# Reshaping a nanobody against a ribonuclease P protein

The target, a ribonuclease P protein component from the Parcubacteria group: MAHSYSLSRGDFKEIEKARFRREHGKLFTLTHGALSAAVSGVKFSCVVSKKVSSKAVERNLIKRRCRAAVLERVPRARGSTALVFYAKKTALGATYAEIKHDIADLLEKSREN

The starting nanobody: QVKLQQSGGGLVQPGGSLRLSCAASESIFSKADTGWYRQAPGNQRELVATINKGGNPTYADSVKGRFTISRDNAKNTVYLQMNNLEPGDTAVYYCNLITSLNSDYVQVYWGQGTQVTVSS

Structure prediction before any mutation:
């Protein structure tokens, strides 16, 4: 394993179980929160469960498009924030343009005051 | 932590060429995907080109045939050769480094940006 970062088990639980904010889009739900540990760069994930599609090819396409959309919109550096985008069933069959729009909207909704 | 240092860029005439460089501070570079994005004033950041850790490139339609992305893992550096530049290529260019995590999480690092100006 290279020197890549991984979210610790505690970081992941903090995002999924502890105090976090959720933003709802047409195609994705964004769960986001501040990480207390010093983190350089931006940590994010695009999650597509088998409930969205039983076919790995379809799930991987959604993941790839979500990741690409996030990379075009996510702030380059600001704070220690983790972002988890959970695909809804409506993401199955969505166009890349629709995914980009939904991701952009979610990122704007997640802006801190 | 990983630092990305960009160089190249500047002012060039339409039809001209520039080569952008982005050097990573750590050898993790060889195991990461990397790419170039650009942002013109008033626009959202857009993908220009990517090159994965296996050396396979992708390009935005607007730059295909004119731009070439390449990487040198020995130097921890990614390059963007930009030929036949047009005024529409004027933007701040950013490199990034994407380290994949075992749990589908990624960590993205960005360079500081370099201005490319194509003026007639």
């Amino acid at each position: 394993m290279a020197h890549s970062y991984s979210l610790s088990r505690g970081d992941f639980k903090e995002i999924e179980k502890a105090r976090f904010r959720r933003e709802h889009g047409k195609l994705f739900t964004l769960t986001h929160g501040a990480l207390s540990a010093a983190v350089s760069g931006v940590k994010f994930s695009c999650v597509v469960s088998k409930k969205v599609s039983s076919k790995a090819v379809e799930r991987n396409l959604i993941k790839r498009r979500c990741r690409a959309a996030v990379l075009e919109r996510v702030p380059r550096a600001r704070g220690s924030t983790a972002l988890v985008f959970y695909a809804k069933k409506t993401a199955l069959g969505a166009t890349y343009a629709e995914i980009k729009h939904d991701i952009a909207d979610l990122l704007e909704k997640s802006r801190e005051n | 932590q990983v630092k990305l240092q960009q160089s190249g860029g500047g002012l060039v005439q339409p039809g001209g060429s520039l080569r952008l460089s982005c050097a990573a501070s750590e050898s993790i570079f060889s195991k990461a995907d990397t790419g170039w994005y650009r942002q013109a004033p008033g626009n959202q950041r857009e993908l220009v080109a990517t090159i994965n850790k296996g050396g396979n490139p992708t390009y935005a339609d607007s730059v295909k045939g004119r731009f070439t992305i390449s990487r040198d893992n020995a130097k921890n550096t990614v390059y963007l050769q930009m030929n036949n530049l047009e005024p529409g290529d004027t933007a701040v260019y950013y490199c990034n480094l994407i380290t994949s995590l075992n749990s589908d999480y990624v960590q993205v690092y960005w360079g500081q940006g370099t201005q490319v100006t194509v003026s007639s």

The binder's CDR3 runs along the target's V42–C46 strand, while its framework meets target residues L71–R76. Numbering is sequential along each chain, not by an antibody scheme. All structures and outcomes here are computed, so treat them as plausible guesses rather than measurements.

Each round mutates the binder and compares it with the working design, the best so far, which only a higher-ranking variant replaces.

## Round 1

Q: What do Q107L and Y109V do?

A: They are expected to reduce affinity. Leucine cannot make glutamine's hydrogen bond to the target's S40 backbone. Valine only grazes target S40 and G41, which tyrosine covered along with Y5.

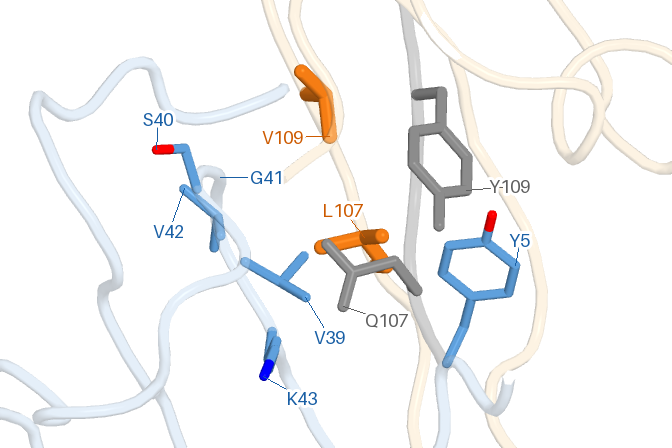
Q107L and Y109V near target Y5, S40 and G41, with old side chains gray, new ones orange and target residues blue. Here and below, any dashes link polar atoms that lie close in one sampled model; the text counts only contacts that most of the models share.

## Round 2

Q: How do T99S and D104T fare?

A: The variant ranks lower. S99 rests against target Y5, and T104 makes a backbone hydrogen bond to target S45. The salt bridge to target K63 disappears, however, which is the likely cost.

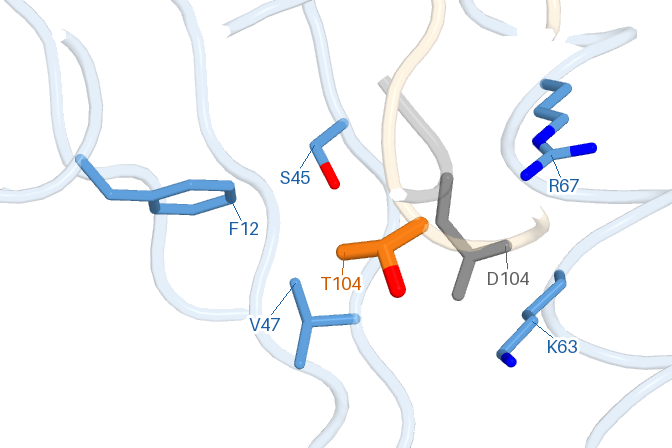
D104T beside target S45, K63 and R67.

## Round 3

Q: What about I28L with Y109M?

A: The ranking stays about level. L28, in CDR1, touches target Y5 instead of A2, while M109 keeps only tyrosine's contact with target S40. These contacts may matter little, or the changes may cancel.

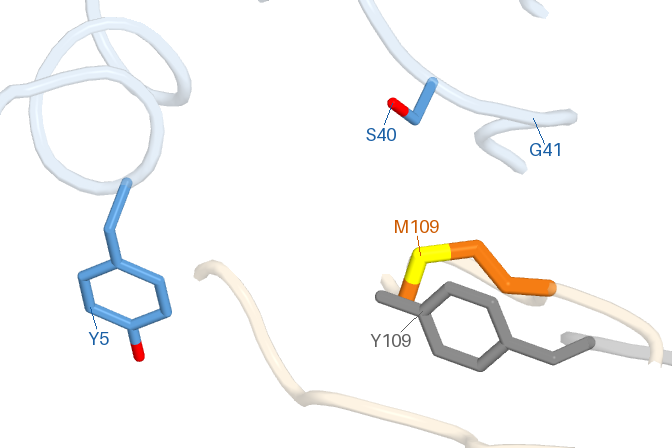
Y109M near target Y5, S40 and G41.

## Round 4

Q: What happens with V108I?

A: This is expected to be a far weaker binder. Valine sits against target F44 and L71, its backbone hydrogen-bonded to target V42. With isoleucine, the binder cannot be placed reliably, suggesting little room for even one extra carbon.

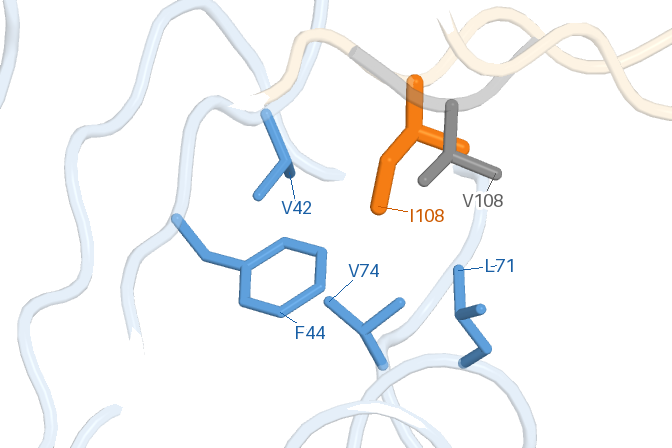
V108I among target V42, F44, L71 and V74.

## Round 5

Q: How does Y105F compare?

A: It is predicted to bind more tightly and becomes the working design. Phenylalanine keeps tyrosine's contacts with target L7, F12 and S45 and adds F44 and V84. This largely nonpolar pocket probably prefers a ring without a hydroxyl.

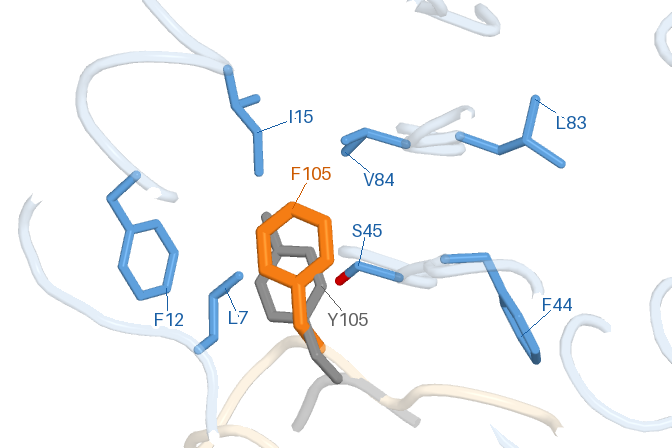
Y105F among target L7, F12, F44 and V84.

## Round 6

Q: What follows from I98L and N102D?

A: The pair ranks higher, and both carry forward. Leucine meets target L71 as isoleucine did, and D102 just brushes target S8, where asparagine had no lasting contact. These contacts do not explain the gain.

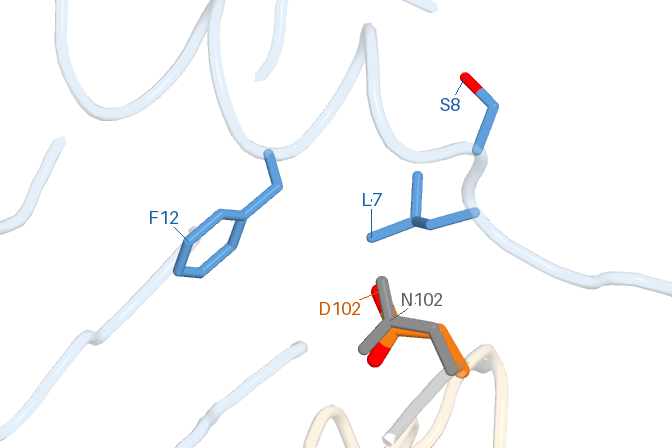
N102D near target L7, S8 and F12.

## Round 7

Q: And I28M with L98I?

A: Together they are expected to hurt. M28 reaches target Y5, and position 98 still touches target L71. Read with round 6, this hints that leucine's shape fits better, though neither round isolates it.

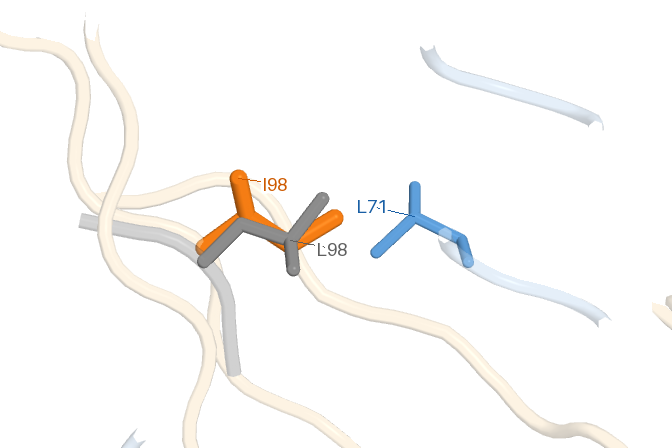
L98I beside target L71.

## Round 8

Q: What do F105W and V106L bring?

A: Predicted binding is about unchanged, so neither is kept. Tryptophan gives up target L7 but reaches F12, A82 and V84. L106 keeps the backbone bond to target F44 and extends to R67. Broader contact does not guarantee a gain.

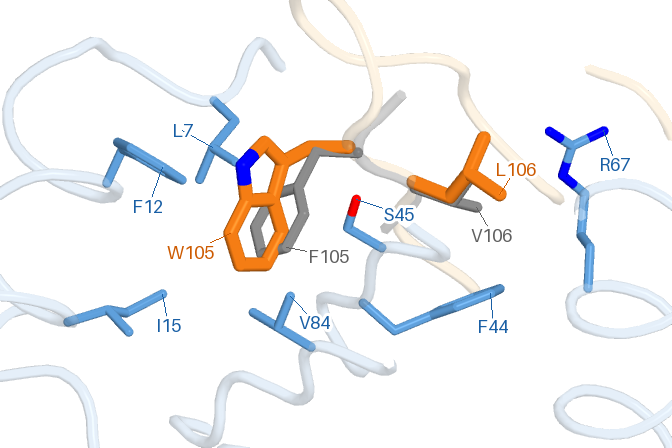
F105W and V106L near target F12, F44, R67 and V84.

## Round 9

Q: Where do F105Y and V108H lead?

A: The variant ranks far lower. It docks differently: Y105 leaves the pocket for target R73–P75, and H108 pairs its backbone with target L71 instead of V42. Since Y105 suited the original pose, histidine is the likelier cause.

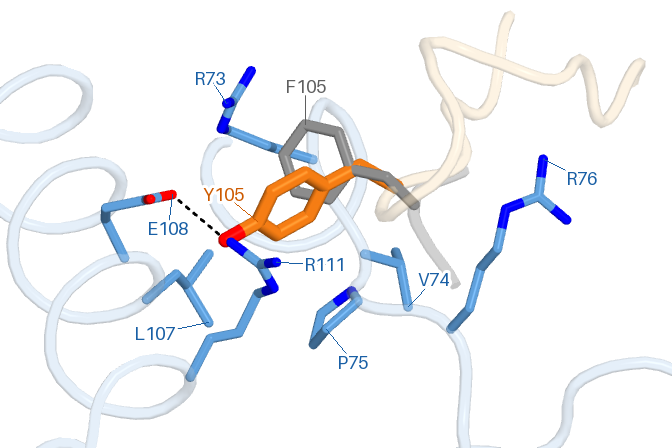
F105Y near target R73, V74 and P75, with the old binder laid onto the new pose.

## Round 10

Q: How do I28T and D104S do?

A: Binding is predicted to weaken. T28 touches target Y5, and S104 retains the backbone bond to target S45. As in round 2, a neutral side chain cannot form the salt bridge with target K63.

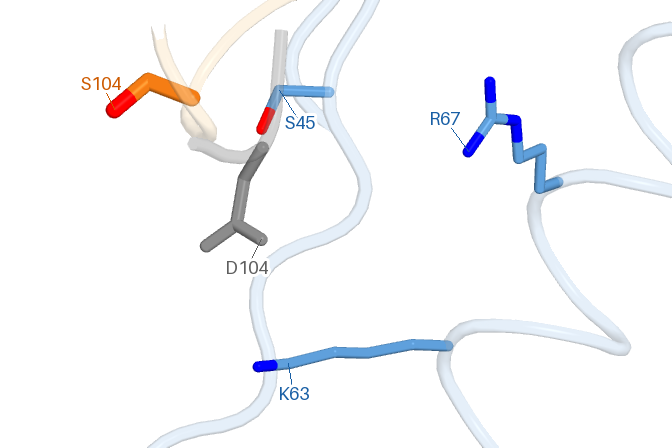
D104S beside target S45, K63 and R67.

## Round 11

Q: What results from Q107L and V108D?

A: They are expected to reduce affinity sharply. No dependable pose emerges. Leucine removes the group that hydrogen-bonded to target S40 and K43, and aspartate would place a charge against nonpolar target F44 and L71, probably the greater problem.

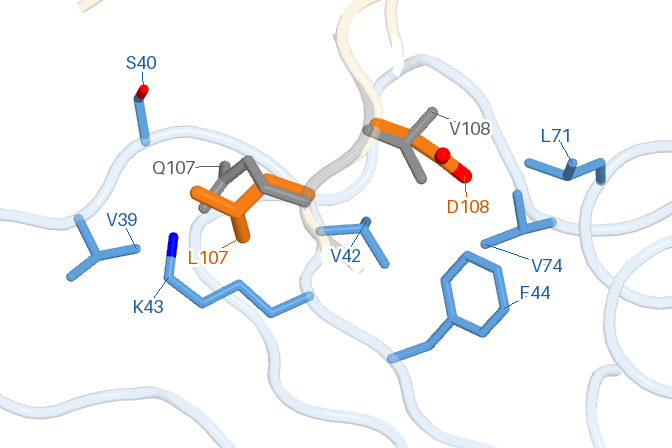
V108D and Q107L near target S40, K43, F44 and L71, with the variant laid onto the earlier design's pose.

## Round 12

Q: What about L98T with F105I?

A: This is expected to be a weaker binder. T98 still touches target L71, but I105 meets only target L7 and F12, losing I15 and the strand. The pocket appears to need a broad ring.

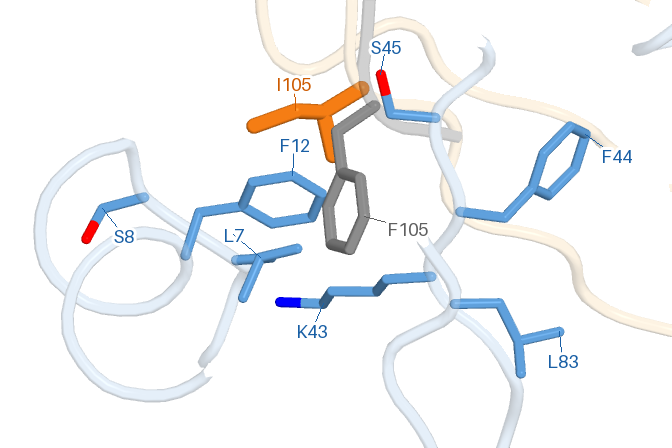
F105I near target L7, F12, F44 and S45.

## Round 13

Q: How do L98S and Q107L compare?

A: They rank lower. Small, polar serine loses hold of target L71. L107 lies against target Y5, G41 and K43 but forfeits glutamine's hydrogen bonds. Either loss could be responsible.

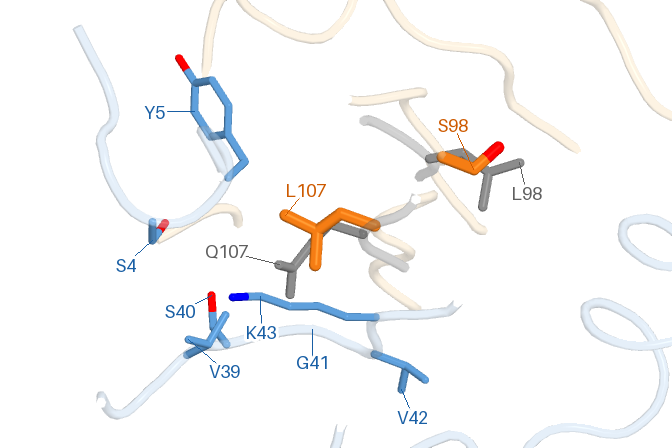
Q107L and L98S, with target Y5, S40, G41 and K43.

## Round 14

Q: What comes of F105W and V108D?

A: The variant is predicted to bind far more weakly. Its placement is too uncertain to read contacts. Tryptophan was tolerated in round 8, so suspicion falls on aspartate in valine's nonpolar spot.

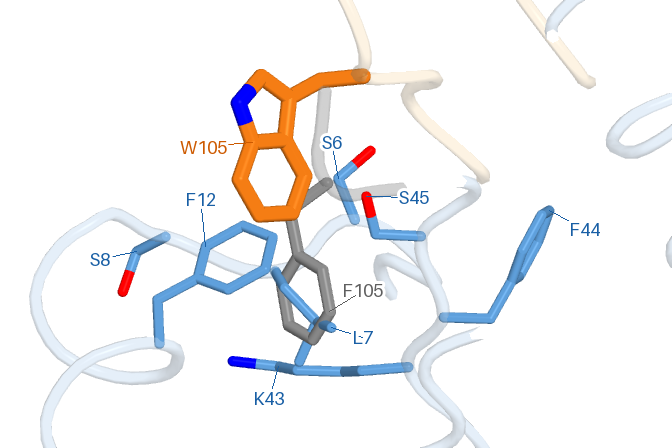
F105W near target L7, F12, K43 and F44.

## Round 15

Q: What do F105W and V106F do?

A: They are expected to enhance affinity, and both join the working design. W105 trades target L7 for A82 and V84, while F106 keeps the backbone bond to target F44 and adds contact with R67. Only position 106 differs from round 8, so phenylalanine outranks leucine here, perhaps because its flat ring suits the neighboring aromatic and arginine side chains.

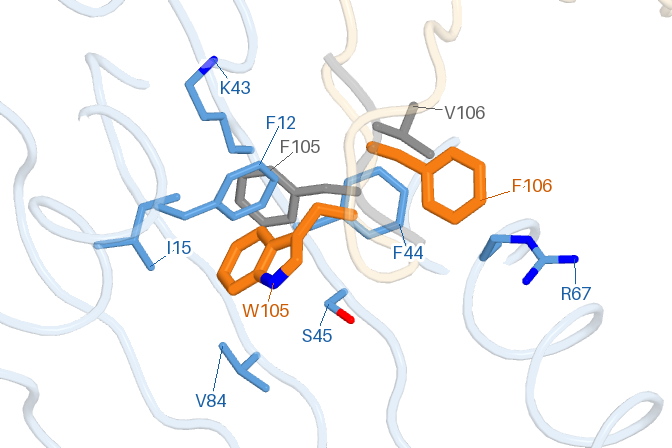
F105W and V106F near target I15, F44, R67 and V84.

## Round 16

Q: How do S100T and D104P fare?

A: The pair is expected to hurt. Position 100 stays clear of the target. Proline touches target S6 and keeps the S45 backbone bond but loses the K63 salt bridge. The pose also shifts, and binder Q107 stops hydrogen-bonding to target K43.

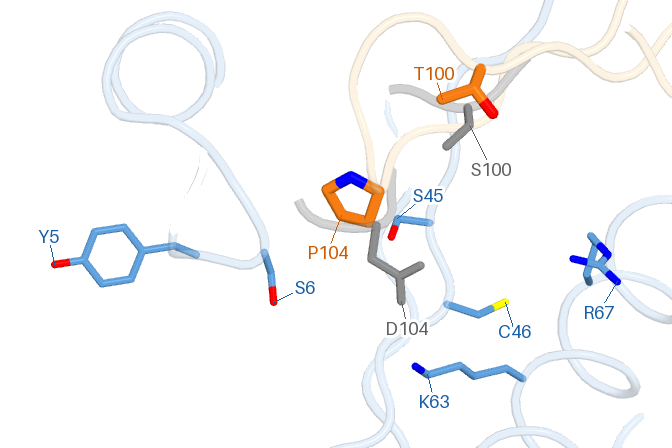
D104P and S100T, with target S6, S45 and K63.

## Round 17

Q: What happens with D102L and F106V?

A: The variant ranks lower. L102 touches target F12 just as aspartate did, while V106 keeps target F44 but loses R67. This fits a benefit from phenylalanine, although removing aspartate may contribute.

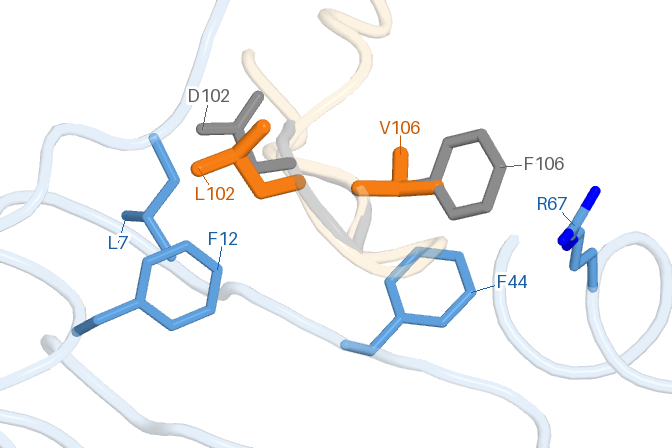
F106V and D102L near target F12, F44 and R67.

## What this target wants

The overall best design comes from round 15 and carries I98L, N102D, Y105W and V106F relative to the start. It is expected to be a far stronger binder than the starting nanobody, and its interface is modelled with confidence.

Its sequence: QVKLQQSGGGLVQPGGSLRLSCAASESIFSKADTGWYRQAPGNQRELVATINKGGNPTYADSVKGRFTISRDNAKNTVYLQMNNLEPGDTAVYYCNLLTSLDSDWFQVYWGQGTQVTVSS

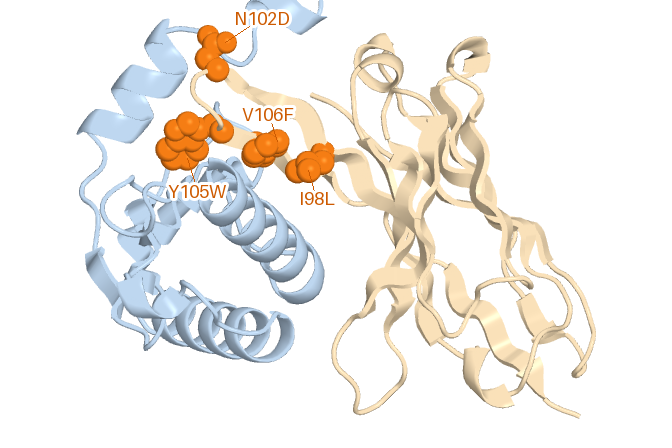
The final complex, with the target pale blue, the binder pale orange and side chains that differ from the start as orange spheres.

The predictions favor a CDR3 that pairs with the target strand through the backbones of binder positions 106 and 108. They favor valine at 108, phenylalanine at 106 against target F44 and R67, and phenylalanine or tryptophan at 105 in the pocket around target I15 and V84.

They also lean toward binder L98 against target L71, D104 opposite target K63, and Q107 hydrogen-bonding to target S40 and K43, although these positions were only changed alongside others. D102 is kept, but its role is unclear. The framework's contacts with target L71–R76 went untested.

Above all, the predictions argue against larger or charged side chains at 108. They also discourage losing the negative charge at 104, the ring at 105 or the polar amide at 107, and placing small polar residues at 98.